The target is octanoyltransferase from Buchnera aphidicola, an enzyme of protein lipoylation.

Target sequence: MNIIIRNLGICNWLGIEEKMIKFTKNRSFNTSDELWCLEHYPVFTYGVLEKKKYAPFIHKIPVFKSNRGGKITFHGPGQLIIYLLIDLRRKKIKFYELVNRIEILIIHILKILKISSYTKKKHPGIYVKKKKICSLGFRIINGCSLHGISLNVNMDLKPFNFISPCGNKKIKMTQIKNFKKNITIKNVQEIFIKNFYILFNY

Starting nanobody, numbered sequentially rather than by an antibody scheme: QVQLVESGGGLVQAGGSLRLSCVVSGSISSDSLMGWYRQAPGKQRELVAAIFSGGNPTYVDSVKGRFTISKDNAKKTVYLQMNSLKPEDTADYFCNLLTKLGGARDVWGQGTQVTVSS

This is the structural model for those sequences.
Amino acid sequence: MNIIIRNLGICNWLGIEEKMIKFTKNRSFNTSDELWCLEHYPVFTYGVLEKKKYAPFIHKIPVFKSNRGGKITFHGPGQLIIYLLIDLRRKKIKFYELVNRIEILIIHILKILKISSYTKKKHPGIYVKKKKICSLGFRIINGCSLHGISLNVNMDLKPFNFISPCGNKKIKMTQIKNFKKNITIKNVQEIFIKNFYILFNY
Amino acid sequence: QVQLVESGGGLVQAGGSLRLSCVVSGSISSDSLMGWYRQAPGKQRELVAAIFSGGNPTYVDSVKGRFTISKDNAKKTVYLQMNSLKPEDTADYFCNLLTKLGGARDVWGQGTQVTVSS
């Protein structure tokens, strides 16, 4: 079964989550899997593991609660967002396997860009020289995935300084542009999609 | 430290078969991916087949049904069985290990040449 790739451009976060939930609840066994490729206008979102309450704005950037995994993070232009809308029962892979394959995929595409990266057991995400370059946050509804990854490409990293995503520990962020000049969202997305087809047998 | 040694390449007529071997030394994480890559003259190195530590293989479309990746944990060896070979399969074939730990010792072996004559 083929996968549909949707290029959505830069989107407001409000409403995208609702569309993902609606797609996931309404899909059937015959519904094709989809990857939604996009960027968000500046927004903070926090997932189900976050115990803090937040004001509706942090430094004039809106804050929303999400049903994804994880805690608070930042999205903005220059961060590649890929939402994975995959029927895991049909693919015959478990959620842990999905996460593992995506982590390997991100490490693989960064290696293609000559950027060495790795994961940590107690601090989710993909790291380069002790700084986080990619965040992962998924949800499963009826055996189907939603949400996905945020990969820092050529964005403004300063808003990450307004939050503490791992409790009281301040995680430093990095991005692909710091290692590869003239890199674009389109370049990184093309490498991701090509290798995603291979590692997921589409 | 991990080292990879490929073997089994050679010259074969179209329609023929070859079995590539990759002997792995050192420790391998259970959350890793082992893959076969190929590089034709003047082209980029590309992933051809991969197997996760749990034994789940994946393939590019151009080799599905013709190539089979497998592993023997006791021998620490990864195989690529290549059947129904075509001239467009001519390339240097490389084995690689991708781990979530990464590191400066991302080692490729010397590769093994496969030449498929028409």

The site on the target comprises a helical face from Asn100 to Lys111, a loop from Ser116 to Tyr118 and Thr119, and the C-terminal stretch from Ile198 to Tyr202. All structures and outcomes here come from computation, not measurement. Each design is compared with the reference, the best design so far. Initially this is the starting nanobody, which cannot be placed reliably on the target.

## Design 1: L101W

Binder Leu101, in CDR3, has no assignable contacts and becomes tryptophan. The substitution is predicted to be neutral. The larger side chain leaves the pose unresolved and is not kept.

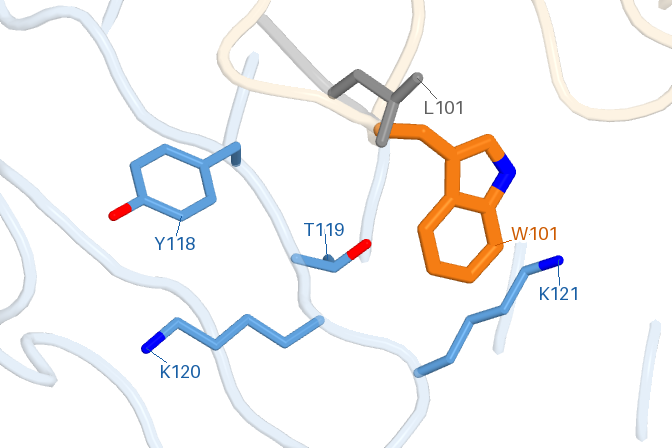
L101W near target Tyr118 to Lys121, with the old side chain gray, the new one orange and target residues blue. Dashes in these pictures mark polar contacts in a single prediction; the description keeps to bonds found in a majority of the models.

## Design 2: G102S

Serine replaces binder Gly102, also without defined contacts. The design scores far above the reference and takes its place. A credible pose emerges, with Ser102 against target Tyr118. That contact may help, as may a less flexible CDR3.

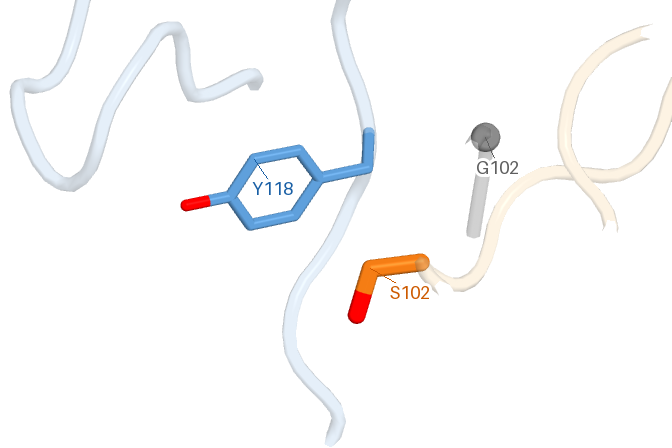
G102S beside target Tyr118, with the old binder laid onto the new pose.

## Design 3: P57V

Binder Pro57, in CDR2, hydrogen-bonds through its backbone to target Asn201. With valine here, predicted binding is much weaker. No reliable pose remains, perhaps because valine shifts the local backbone, though the contacts do not establish a cause.

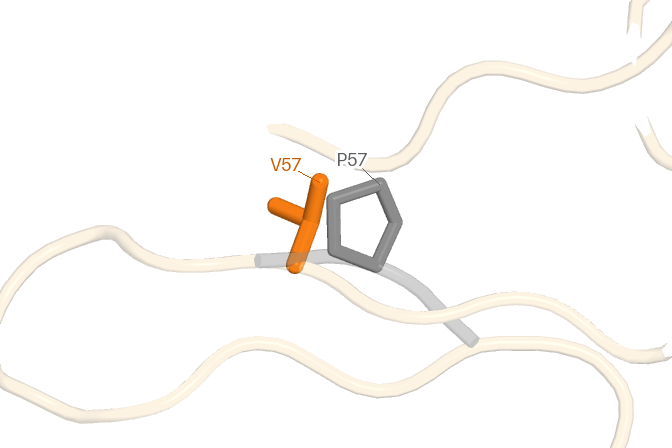
P57V, with no target residue close enough to be drawn.

## Design 4: D106N

Binder Asp106, in CDR3, rests against target Lys111 and forms a salt bridge with it. Asparagine is predicted to be strongly deleterious. The nanobody loses its defined placement, and since the two side chains are similar in size, the missing charge is the likely cause.

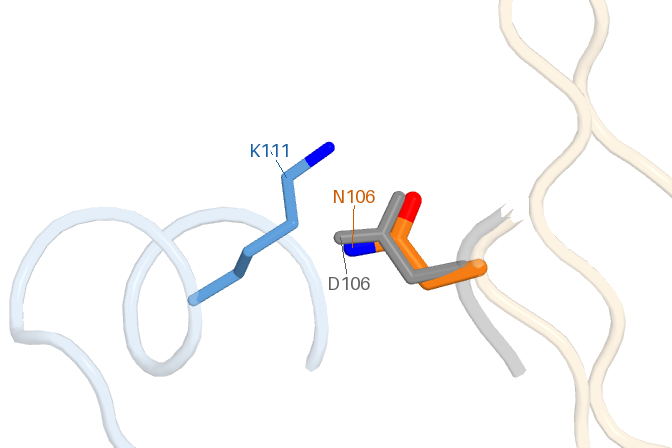
D106N near target Lys111, with the variant laid onto the earlier pose.

## Design 5: T58G

Binder Thr58, in CDR2, lies against target Ile198, Leu199 and Asn201. Predicted binding is much stronger with glycine, and this design becomes the reference. Gly58 only grazes Ile198, and binder Pro57 loses its backbone hydrogen bond to Asn201. Contacts alone do not explain the gain; glycine may let CDR2 settle more comfortably beside the target's C-terminus.

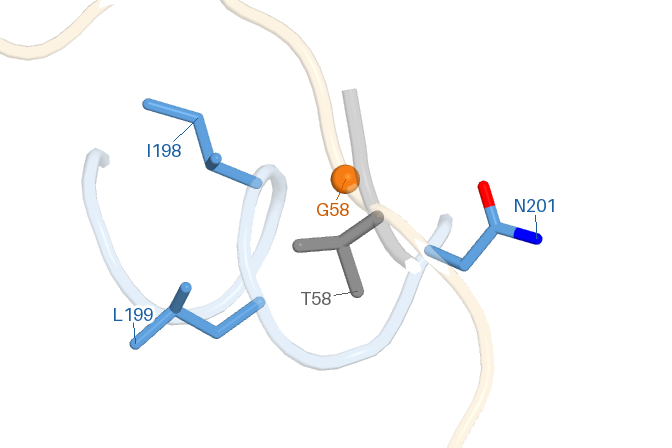
T58G beside target Ile198, Leu199 and Asn201.

## Design 6: S32Y

Binder Ser32, in CDR1, brushes target Ile104. With tyrosine, the design scores level with the reference, which stays. The ring makes equally little contact, and a new hydrogen bond from binder Asp31 to target Asn100 brings no evident benefit.

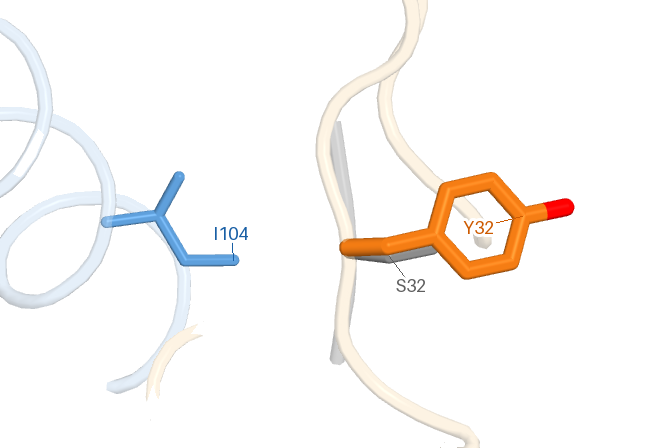
S32Y beside target Ile104.

## Design 7: P57S+G58I+R105M+D106N

Binder Pro57 and Gly58 lightly touch target Asn201 and Ile198, respectively. Binder Arg105 has no consistent partner, while Asp106 pairs with target Lys111. Together the four substitutions score far below the reference. The pose becomes uncertain. D106N, already damaging alone, is a plausible cause, but the others may contribute.

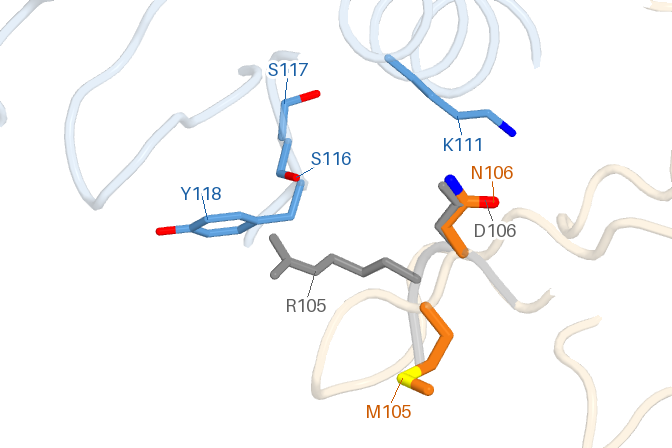
D106N and R105M near target Lys111 and Ser116 to Tyr118, with the variant laid onto the earlier pose.

## Design 8: I28V+S32Y+P57T+L101G

In the binder, Ile28 has no stable contact, Ser32 skims target Ile104, Pro57 skims target Asn201, and Leu101 leans on target Lys121. The combination is predicted to be beneficial, and all four substitutions enter the reference.

Val28 still lacks a partner, and the rest make only glancing contacts: Tyr32 with target Ile104, Thr57 with target Leu199 and Asn201, and Gly101 with target Tyr118 and Thr119. Better loop geometry is a possible explanation, but no single substitution can take the credit.

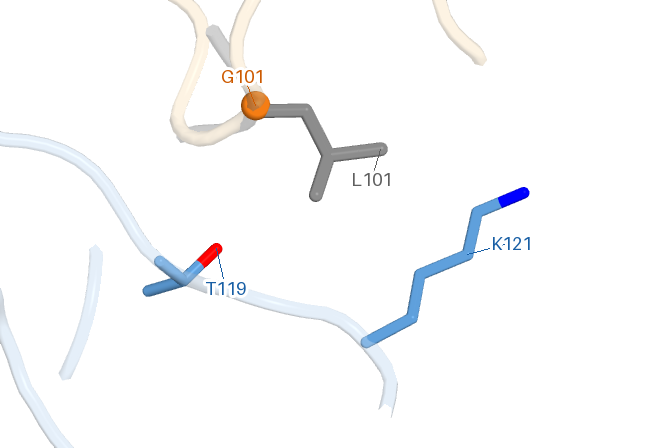
L101G near target Thr119 and Lys121.

## Design 9: N56F

Binder Asn56, in CDR2, contacts target Arg101 and hydrogen-bonds to it. Phenylalanine leaves predicted binding about unchanged and is not carried forward. The ring meets target Arg101, Phe200 and Asn201, while binder Lys100 gains packing against target Glu103. The added contact may simply offset the lost hydrogen bond.

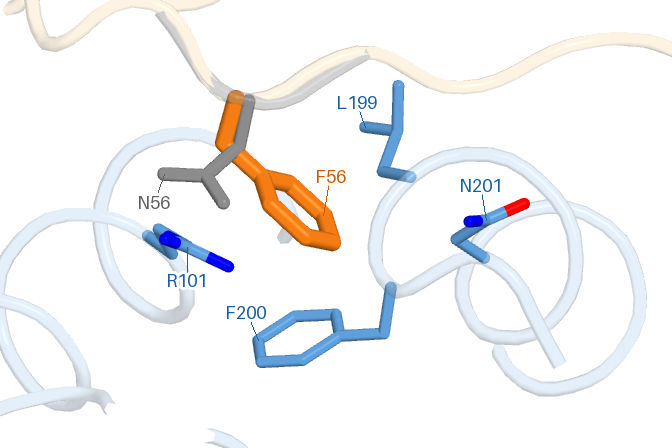
N56F among target Arg101, Leu199, Phe200 and Asn201.

## Design 10: G58F

Phenylalanine replaces binder Gly58, which just reaches target Ile198. The design scores far below the reference. Yet Phe58 packs along target Ile198 to Asn201, binder Tyr37 meets target His108, and binder Thr57 and Arg105 gain hydrogen bonds to target Asn201 and Ser116, respectively. Binder Val60, however, loses target Ile198. Bulk here probably forces a poorer fit despite the added contacts, consistent with glycine's advantage over threonine.

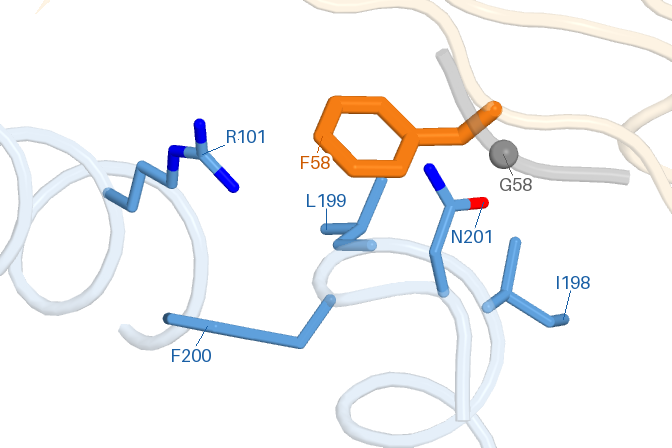
G58F beside target Arg101 and Ile198 to Asn201.

## Design 11: N56I+G58T+G101R+S102G

Binder Asn56 hydrogen-bonds to target Arg101, Gly58 grazes target Ile198, and Gly101 grazes target Tyr118 and Thr119. Binder Ser102 by now has no persistent contact. Replacing all four is predicted to be strongly deleterious. No dependable pose results. The set reverses two earlier gains, at binder positions 58 and 102, which may explain the drop, although the individual effects cannot be separated.

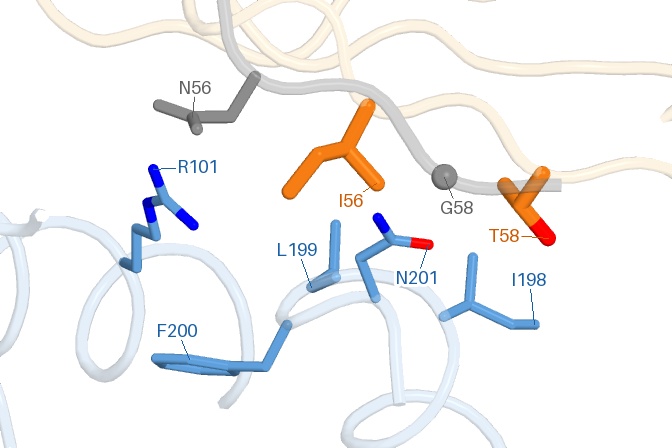
N56I and G58T near target Arg101 and Ile198 to Asn201.

## Design 12: D106T

Threonine replaces binder Asp106, the salt-bridge partner of target Lys111. Predicted binding is weaker. Thr106 still sits against the lysine but cannot pair with its charge. As with asparagine, the result suggests that the carboxylate matters.

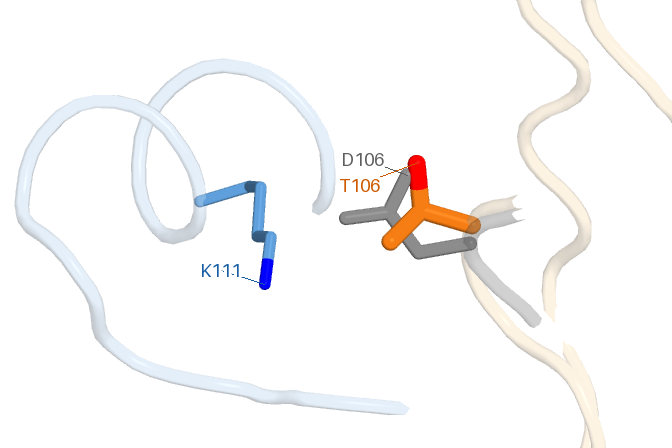
D106T beside target Lys111.

## Design 13: F52D

Binder Phe52, in CDR2, nestles against target Arg101, Ile104 and Leu199. Aspartate here scores far below the reference. It keeps only a marginal contact with Arg101. Binder Asp31 also loses its packing against target Asn100, while binder Leu98 gains contact with target Lys111. A short, charged side chain probably cannot cover this largely hydrophobic patch.

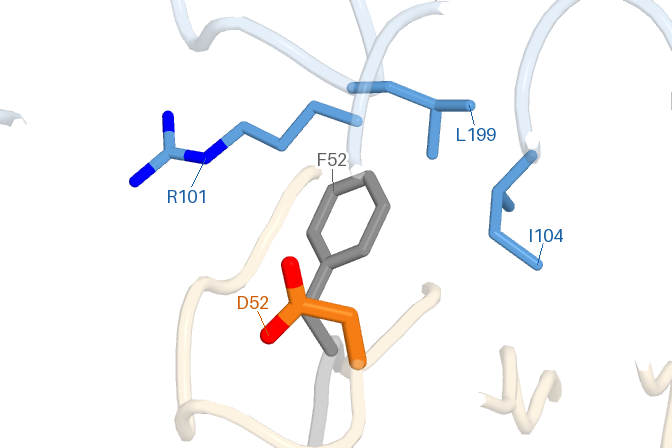
F52D beside target Arg101, Ile104 and Leu199.

## Design 14: K100N

Binder Lys100, in CDR3, forms a salt bridge with target Glu103 and a hydrogen bond with target Asn100. It also lies against target Ile104 and Thr119, making backbone hydrogen bonds to the latter. Asparagine is predicted to be deleterious. Only the Thr119 interactions survive, suggesting that lysine's reach and positive charge are needed to engage the helix.

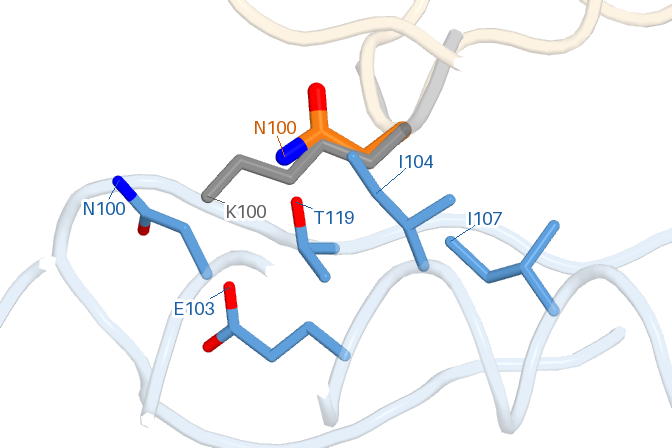
K100N among target Asn100, Glu103, Ile104, Ile107 and Thr119.

## Design 15: F52E

Glutamate replaces binder Phe52, whose ring covers target Arg101, Ile104 and Leu199. Predicted binding is much weaker. Glu52 scarcely reaches Arg101, and a new backbone hydrogen bond from binder Thr57 to target Asn201 does not compensate. Both acids fare poorly despite the nearby arginine, so nonpolar packing appears to matter more here than charge pairing.

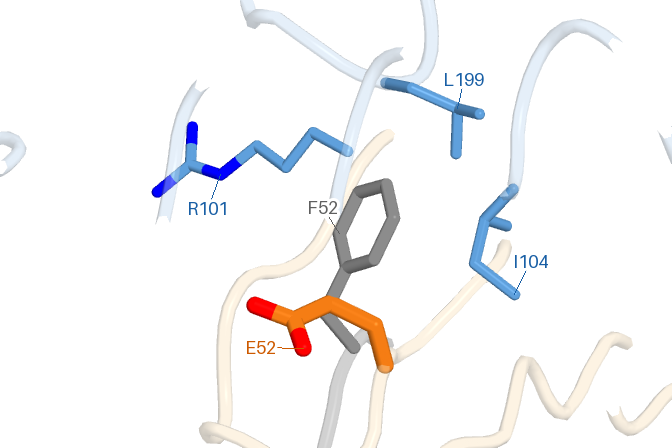
F52E beside target Arg101, Ile104 and Leu199.

## The resulting nanobody

Design 8 is the best overall. It carries I28V+S32Y+P57T+T58G+L101G+G102S, scores far above the start, and has a confidently predicted interface.

Final sequence: QVQLVESGGGLVQAGGSLRLSCVVSGSVSSDYLMGWYRQAPGKQRELVAAIFSGGNTGYVDSVKGRFTISKDNAKKTVYLQMNSLKPEDTADYFCNLLTKGSGARDVWGQGTQVTVSS

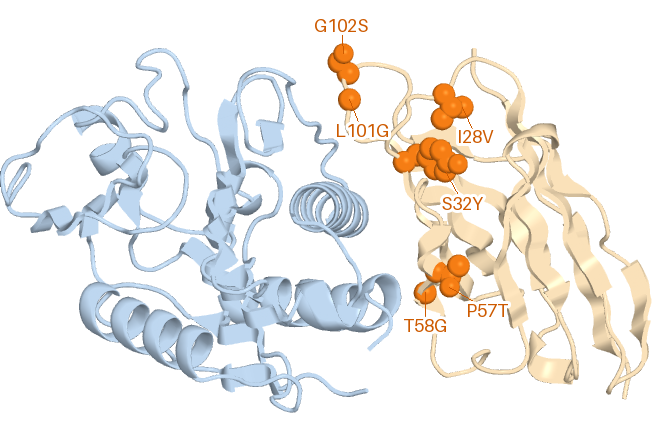
The final complex, with the target pale blue, the binder pale orange and side chains that differ from the start as orange spheres.

## What the target wants

The predictions favor a hydrophobic center flanked by complementary charges. Binder position 52 suits a large nonpolar side chain, here phenylalanine, against target Arg101, Ile104 and Leu199. Position 100 suits a long, positive lysine reaching target Glu103, and position 106 a negative aspartate facing target Lys111. Binder Leu33, Val60 and Leu98 extend the nonpolar contact, and Asn96 hydrogen-bonds to target Lys111, though none of these is varied.

The predictions also favor glycine at binder position 58 and serine over glycine at 102, even though neither ends up making much contact. Positions 32 and 56 tolerate an aromatic ring with no clear gain from it alone. The changes to avoid in the binder are acids at 52, bulk at 58, loss of either salt bridge and, at least beside Thr58, valine at 57.